# Designing a minibinder for a DUF4358 protein

The target is a DUF4358 domain-containing protein from Oscillospiraceae.

Target sequence: MKKLCAFLAAAVVCASMTSCGNQKDLTVDVNAMAKDLAEKVTYQDQIAPIDGDMAGMVYDIPEGVDNAVIYMGSGATAEEASVFEAKDEETAKKMKTSAEEHIKKQRDAFESYIPEEVKKLDKAIVEQKGRYVAVCVTDDTENAKKVIDGYLK

Starting binder sequence: SEELEKLVKEIEEVAKIMMEFAPDNPELQKLAKSLFKSLKKGNYKKAAQYFVLVIYKFPLYVAKQGPSEEEIEILEKAVFLYEKFQKFLQ

This is the structural model for those sequences.
């Protein structure tokens, strides 16, 4: 039973990456997902993780978001990769709205500062599946989508 | 090391100049104070995160009317120092 439960938990994660359509049963290692988004996607900038207790300084994070993993650029670009785990799908919808507002603020700031970064922000990925939200700002949207789909589909 | 001590001093100087452009912004002022405290304590990993947050939020405040040439130049220097600091810490 314990080995079958551990195998089923691993199989659920694998099914979530390849074939899962039910977001309510989805369990994702958000640290692994964010790390893959940072490492398997091409960025112009060097992006690095921040401590979780600083996440509220970057995003407006609603109550019930249990984990936030954020990789930030240096400020030379608008590039970032972030994954959020909410307690439920309704809270994740609120987090998605907060993430969309964050992208808009970034677009407004970069429009004056480094206007060429606006193109990346206009194609920013803000995706919710079940209780998870992923954000990625990059020119390499093809690989970003592949990584997100591998974890969230 | 002597390189790290010089880099820390340069970061402090740049952050002080950045705060002169945002004197009425309590959030940026608080972040800069946290940066200086972390540098003084030798908590360089945390200092780098405060520094990148200063860099990240600076354009949100100074870009409202289009940043001046001086504001762009100091921000570019801050980005350069942050990247150098991150390399030192890896």
């Amino acid at each position: 039973m314990k080995k079958l439960c551990a195998f089923l938990a691993a199989a659920v994660v694998c099914a979530s990456m390849t074939s899962c359509g039910n977001q309510k049963d989805l369990t994702v290692d958000v640290n692994a997902m964010a790390k893959d988004l940072a490492e398997k996607v091409t960025y112009q900038d060097q992006i690095a993780p921040i401590d979780g207790d600083m996440a509220g300084m970057v995003y407006d994070i609603p109550e019930g978001v249990d984990n936030a993993v954020i990789y930030m650029g240096s400020g030379a670009t608008a590039e970032e990769a972030s994954v959020f785990e909410a307690k439920d799908e309704e809270t994740a919808k609120k987090m998605k709205t907060s993430a969309e507002e964050h992208i808009k603020k970034q677009r407004d700031a970069f429009e004056s500062y480094i206007p060429e970064e606006v193109k990346k922000l206009d194609k920013a990925i803000v995706e919710q599946k079940g209780r998870y939200v992923a954000v990625c700002v990059t020119d390499d949207t093809e690989n970003a989508k592949k990584v997100i789909d591998g974890y969230l589909k | 090391s002597e390189e790290l001590e010089k880099l820390v001093k340069e970061i402090e100087e740049v952050a002080k100049i950045m705060m002169e452009f945002a004197p009425d912004n309590p959030e940026l002022q608080k972040l800069a104070k946290s940066l200086f405290k972390s540098l003084k304590k030798g908590n360089y990993k945390k200092a780098a995160q405060y520094f990148v947050l200063v860099i990240y939020k600076f354009p949100l405040y100074v870009a409202k009317q289009g940043p001046s040439e001086e504001e762009i130049e100091i921000l570019e220097k801050a980005v350069f120092l942050y990247e150098k600091f991150q390399k030192f810490l890896q």

Every structure and binding outcome here is computed rather than measured.

## Round 1

How does the starting binder fare with Leu53Trp and Val79Tyr?

It ranks far worse, so the starting design remains the incumbent. Binder Leu53, on helix 3, rests against target Met54, Met57 and Met72, while binder Val79, on helix 4, meets target Gly75 and Ala76. The variant cannot be placed reliably, perhaps because one or both rings are too bulky.

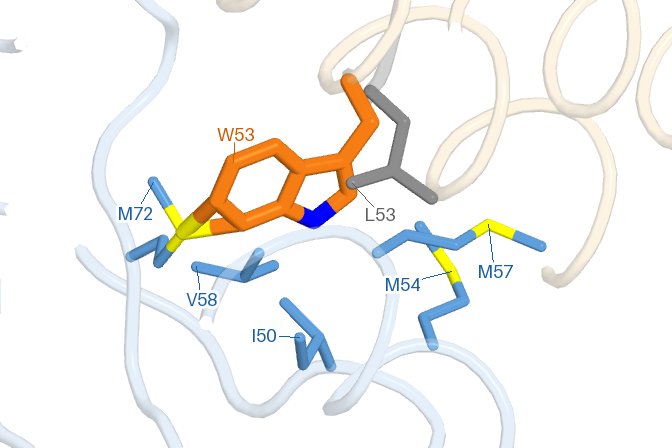
Leu53Trp beside target Met54, Met57 and Met72, with the old side chain gray, the new one orange and target residues blue. Throughout, dashed lines are the polar contacts of just the one model drawn; the text goes by what most predictions agree on, which may be fewer bonds.

## Round 2

What follows from Gln49Val with Val79Phe?

Predicted affinity is far lower, and both are dropped. Binder Gln49, on helix 3, touches target Ile50 and Met54 and hydrogen-bonds to the side chain and backbone of target Asp51. Valine's side chain cannot form such bonds, and phenylalanine may crowd target Gly75, but no dependable pose supports either explanation.

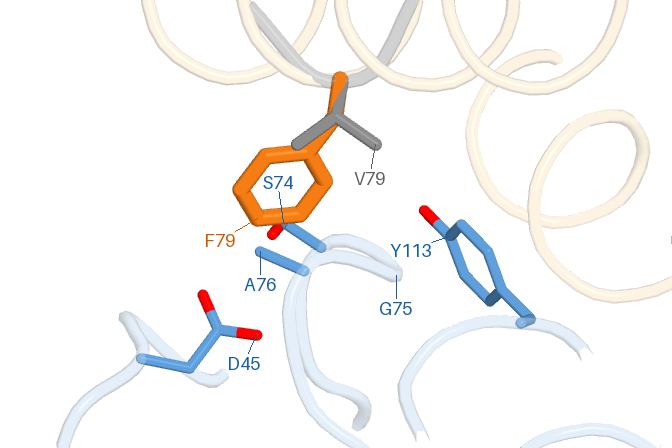
Val79Phe, overlaid on the earlier pose, near target Ser74, Gly75 and Ala76.

## Round 3

Where do Gln49Lys and Tyr56Gln leave the design?

It ranks far below the incumbent. The lysine trades hydrogen bonds to target Asp51 for a salt bridge and loses target Ile50. Binder Tyr56, on helix 3, lies against target Val58, Met72, His102 and Gln106, hydrogen-bonding to the histidine. Glutamine keeps only Met72, probably leaving this site underfilled.

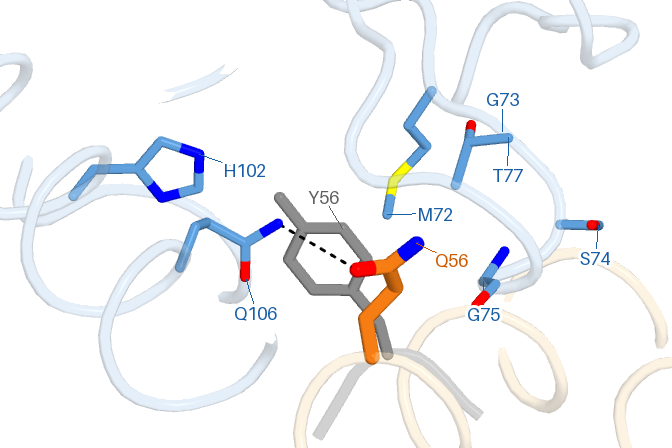
Tyr56Gln among target Met72, His102 and Gln106.

## Round 4

What is the effect of Lys57Trp with Ala63Ser?

The pair is predicted to be helpful and is carried forward. Both sit on helix 3. Tryptophan preserves lysine's hydrogen bond to the backbone of target Met57, a residue that binder Tyr50 now also touches. Serine loses alanine's faint contact with target Ala109 and Ser112. Closer packing around Met57 may explain the gain, though neither substitution is tested alone.

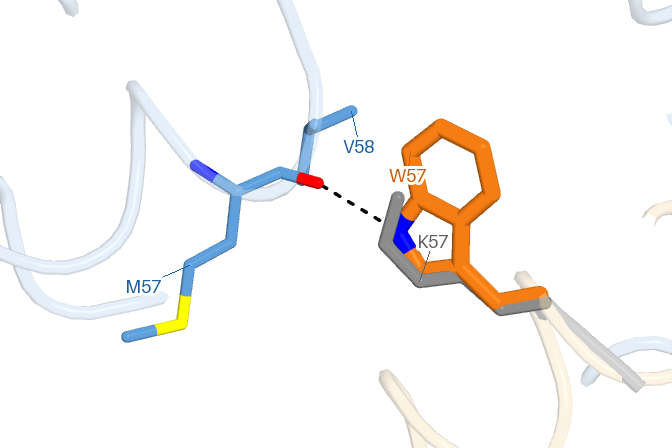
Lys57Trp next to target Met57 and Val58.

## Round 5

How do Gln49Lys and Ile72Lys compare with the incumbent?

The variant is far less likely to bind, by the model, and is discarded. Binder Lys49 again replaces hydrogen bonds to target Asp51 with a salt bridge. On helix 4, binder Ile72 has no consistent partner, and lysine only grazes target Ser112. Charge pairing may be a poor replacement for glutamine's hold on the backbone.

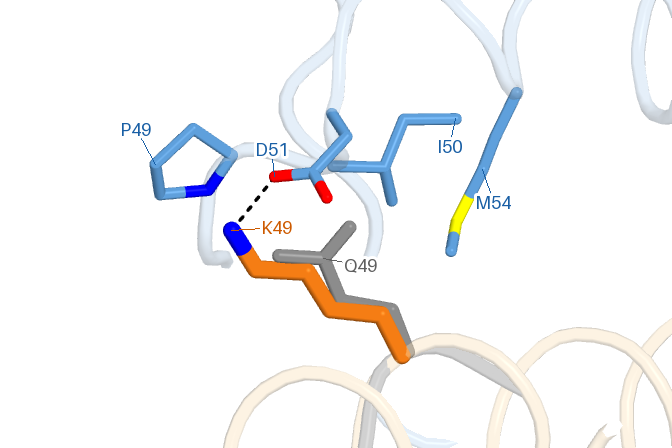
Gln49Lys beside target Ile50, Asp51 and Met54.

## Round 6

What happens with Leu53Arg and Leu60Ile?

The design ranks far worse, and the incumbent stays. Binder Leu60, on helix 3, leans on target Lys105 and Ala109, but the variant's contacts are too uncertain to compare. One plausible cost is burying a charged arginine among the target methionines that surround binder Leu53.

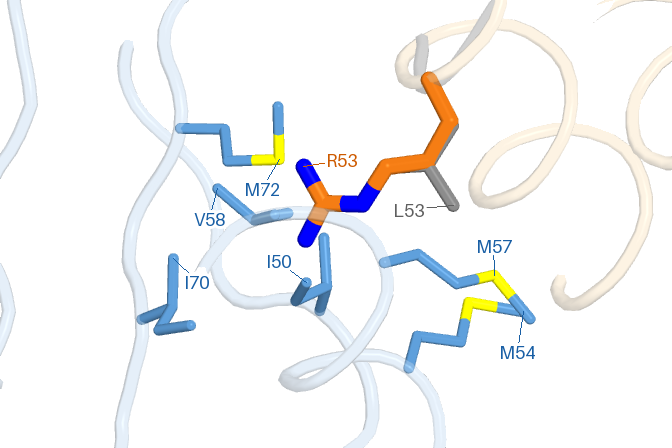
Leu53Arg, superimposed on the earlier pose, among target Met54, Met57 and Met72.

## Round 7

Which way do Ser63Leu and Val79Leu move predicted affinity?

It falls sharply, so neither is kept. Binder Leu63 reaches target Tyr113, where serine has no lasting contact, but binder Leu79 keeps only target Ser74, losing valine's contacts with Gly75 and Ala76. Contacts with target Lys105 and Ser112 also disappear, suggesting that added bulk shifts the helices.

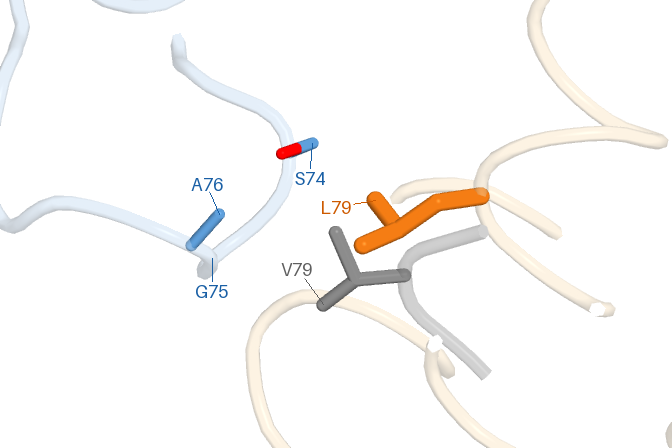
Val79Leu beside target Ser74, Gly75 and Ala76.

## Round 8

How does Ser63Ala with Pro67Met rank?

It ranks better and becomes the incumbent. The restored alanine brushes target Ala109 and Ser112. In the binder loop, methionine exchanges proline's contact with target Ser112 for one with Tyr113, whose ring suits a flexible, nonpolar partner. Binder Tyr56 also gains a hydrogen bond to the backbone of target Val58. These gains may outweigh packing lost elsewhere.

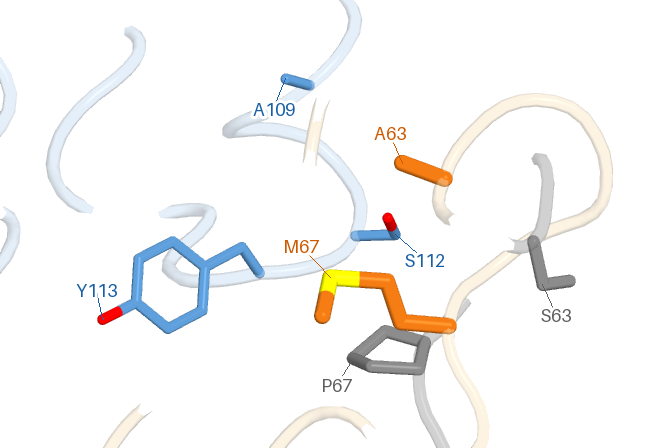
Pro67Met and Ser63Ala near target Ala109, Ser112 and Tyr113.

## Round 9

What do Val79Ala and Gln86Leu do together?

Predicted affinity is higher, and both helix 4 substitutions are kept. Alanine gives up target Ser74 but still meets Gly75 and Ala76. Leucine settles against target Gln46, whereas glutamine only skims Ala48, and binder Ile72 now reaches target Tyr113. The pair may let the helix sit more snugly.

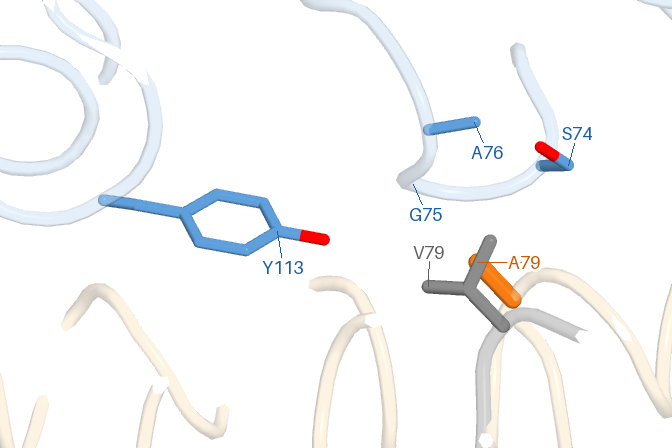
Val79Ala with target Ser74, Gly75, Ala76 and Tyr113.

## Round 10

What is predicted for Leu60Gln with Glu83Arg?

The pair is predicted to be harmless, ranking about level, and the incumbent stays. Glutamine retains leucine's contact with target Lys105 and hydrogen-bonds to target Gln106. On helix 4, arginine removes a negative charge near target Asp45, touches Gln46 and hydrogen-bonds to Ser74. These favorable-looking contacts do not explain the lack of improvement.

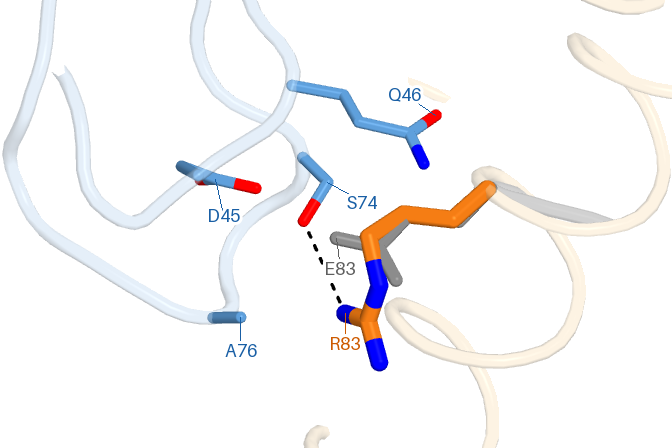
Glu83Arg near target Asp45, Gln46 and Ser74.

## Round 11

How does the binder respond to Gln49Lys and Trp57Tyr?

Its predicted affinity is much lower, and the pair is set aside. Tyrosine keeps tryptophan's bond to the backbone of target Met57 and adds packing there. Lysine forms its salt bridge with target Asp51 but forfeits the backbone bond. That recurring loss is the likelier cause, although tyrosine may contribute.

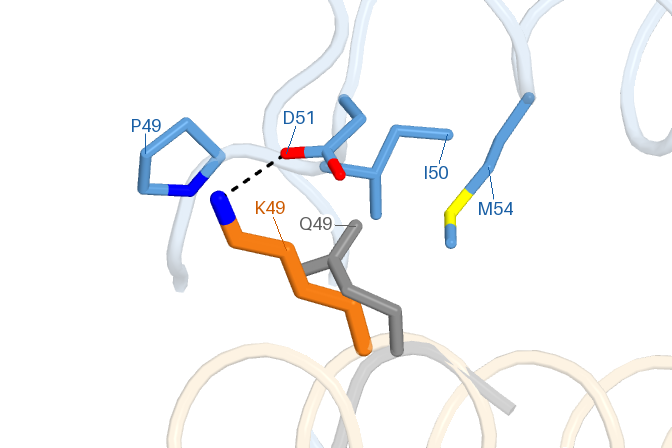
Gln49Lys alongside target Pro49, Ile50, Asp51 and Met54.

## Round 12

What comes of Ala63Leu with Leu86Ala?

Together they are predicted to be very harmful, leaving the incumbent in place. Binder Leu63 adds target Asp108 to alanine's contact with Ala109, while binder Ala86 no longer reaches target Gln46. Crowding at the first site, lost packing at the second, or both could be responsible.

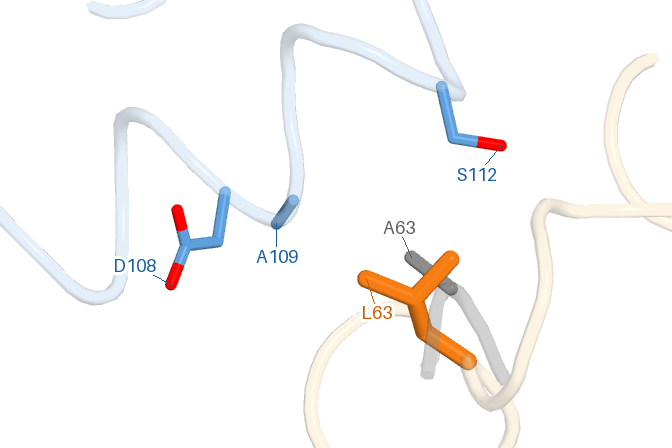
Ala63Leu beside target Asp108, Ala109 and Ser112.

## Round 13

Where does a variant with Tyr50His and Met67Asn rank?

It ranks far worse and is dropped. On helix 3, histidine touches target Met54 as tyrosine does. Asparagine still meets target Tyr113 and adds a hydrogen bond to the backbone of Ser112, while binder Ala79 loses target Gly75. The contacts explain little, though smaller, more polar side chains may cover these surfaces less well.

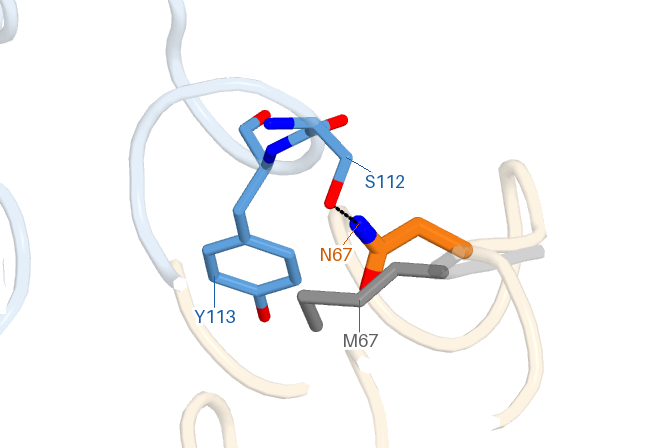
Met67Asn next to target Ser112 and Tyr113.

## Round 14

What results from pairing Tyr56Gln with Ile72Lys?

The model rates this variant less likely to bind, so the incumbent stands. Lysine preserves isoleucine's contact with target Tyr113. Glutamine again keeps only target Met72, losing tyrosine's wider packing and its hydrogen bonds to His102 and the Val58 backbone. The missing ring plausibly matters, though binder Leu86 also loses target Gln46.

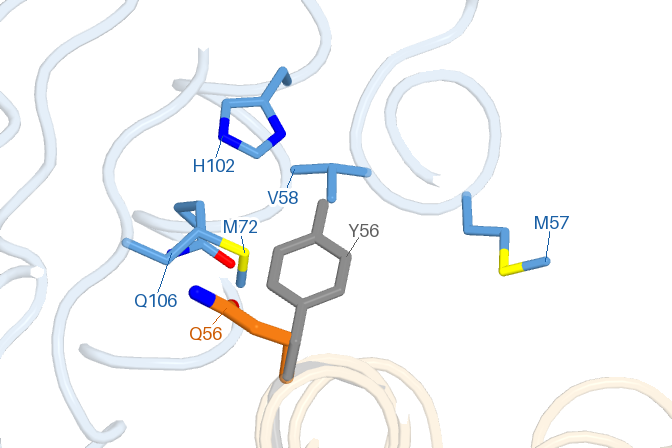
Tyr56Gln among target Val58, Met72, His102 and Gln106.

## Round 15

How do Ile55Met and Leu60Ile fare?

The pair ranks worse and is not kept. On helix 3, binder Ile55 grazes target Ser74 and Gly75, and methionine grazes only Ser74. Binder Ile60 replaces leucine's firm contact with target Lys105 with glancing ones to Lys105, Gln106 and Ala109. Branching close to the backbone may limit its reach.

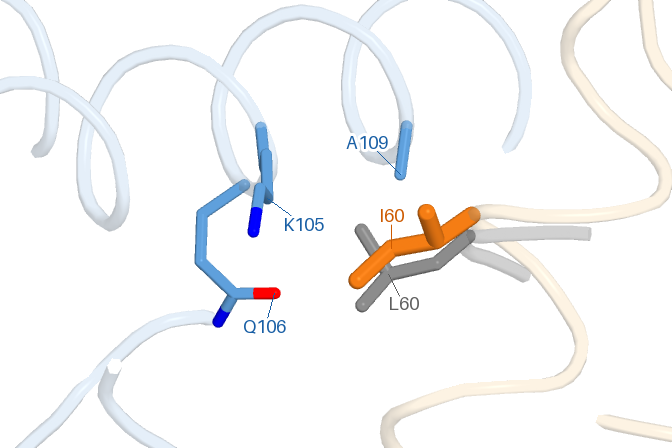
Leu60Ile near target Lys105, Gln106 and Ala109.

## What the target wants

The best design comes from round 9 and ranks far better than the start, with a confidently predicted interface. It carries Lys57Trp, Pro67Met, Val79Ala and Gln86Leu.

Final binder sequence: SEELEKLVKEIEEVAKIMMEFAPDNPELQKLAKSLFKSLKKGNYKKAAQYFVLVIYWFPLYVAKQGMSEEEIEILEKAAFLYEKFLKFLQ

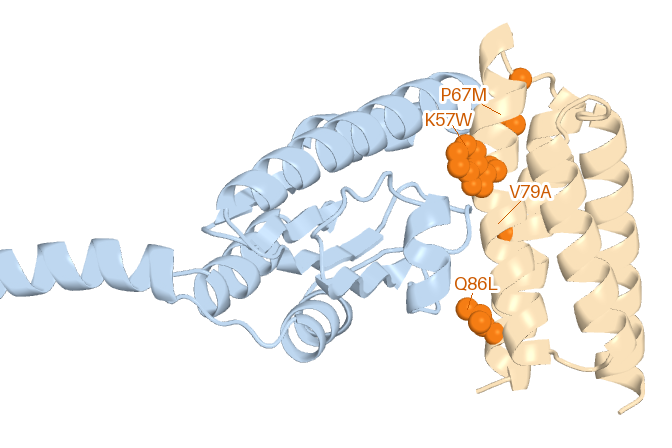
The final complex, with the target pale blue, the binder pale orange and side chains that differ from the start as orange spheres.

Because substitutions come in pairs, preferences at single positions are inferences. On binder helix 3, the predictions favor Gln49 bonding to the backbone of target Asp51, nonpolar Leu53 against target Met54 and Met57, and Tyr56 spanning target Val58, Met72, His102 and Gln106. Binder Lys46 pairs with target Asp51 and Asp53 but is never varied. The favored binder also has aromatic Tyr50 and Trp57 near the methionines, while position 60 accepts leucine or glutamine.

Further along, the predictions favor binder Met67, Ile72 and Leu75 as nonpolar partners for target Tyr113, and binder Leu86 against target Gln46. Small side chains suit binder positions 63 and 79, which face target Ala109 and the Gly75–Ala76 loop respectively.

The predictions disfavor binders with bulk at 63 or 79, lysine or valine at 49, tryptophan or arginine at 53, glutamine at 56, or isoleucine at 60. An added salt bridge or hydrogen bond does not reliably raise predicted affinity.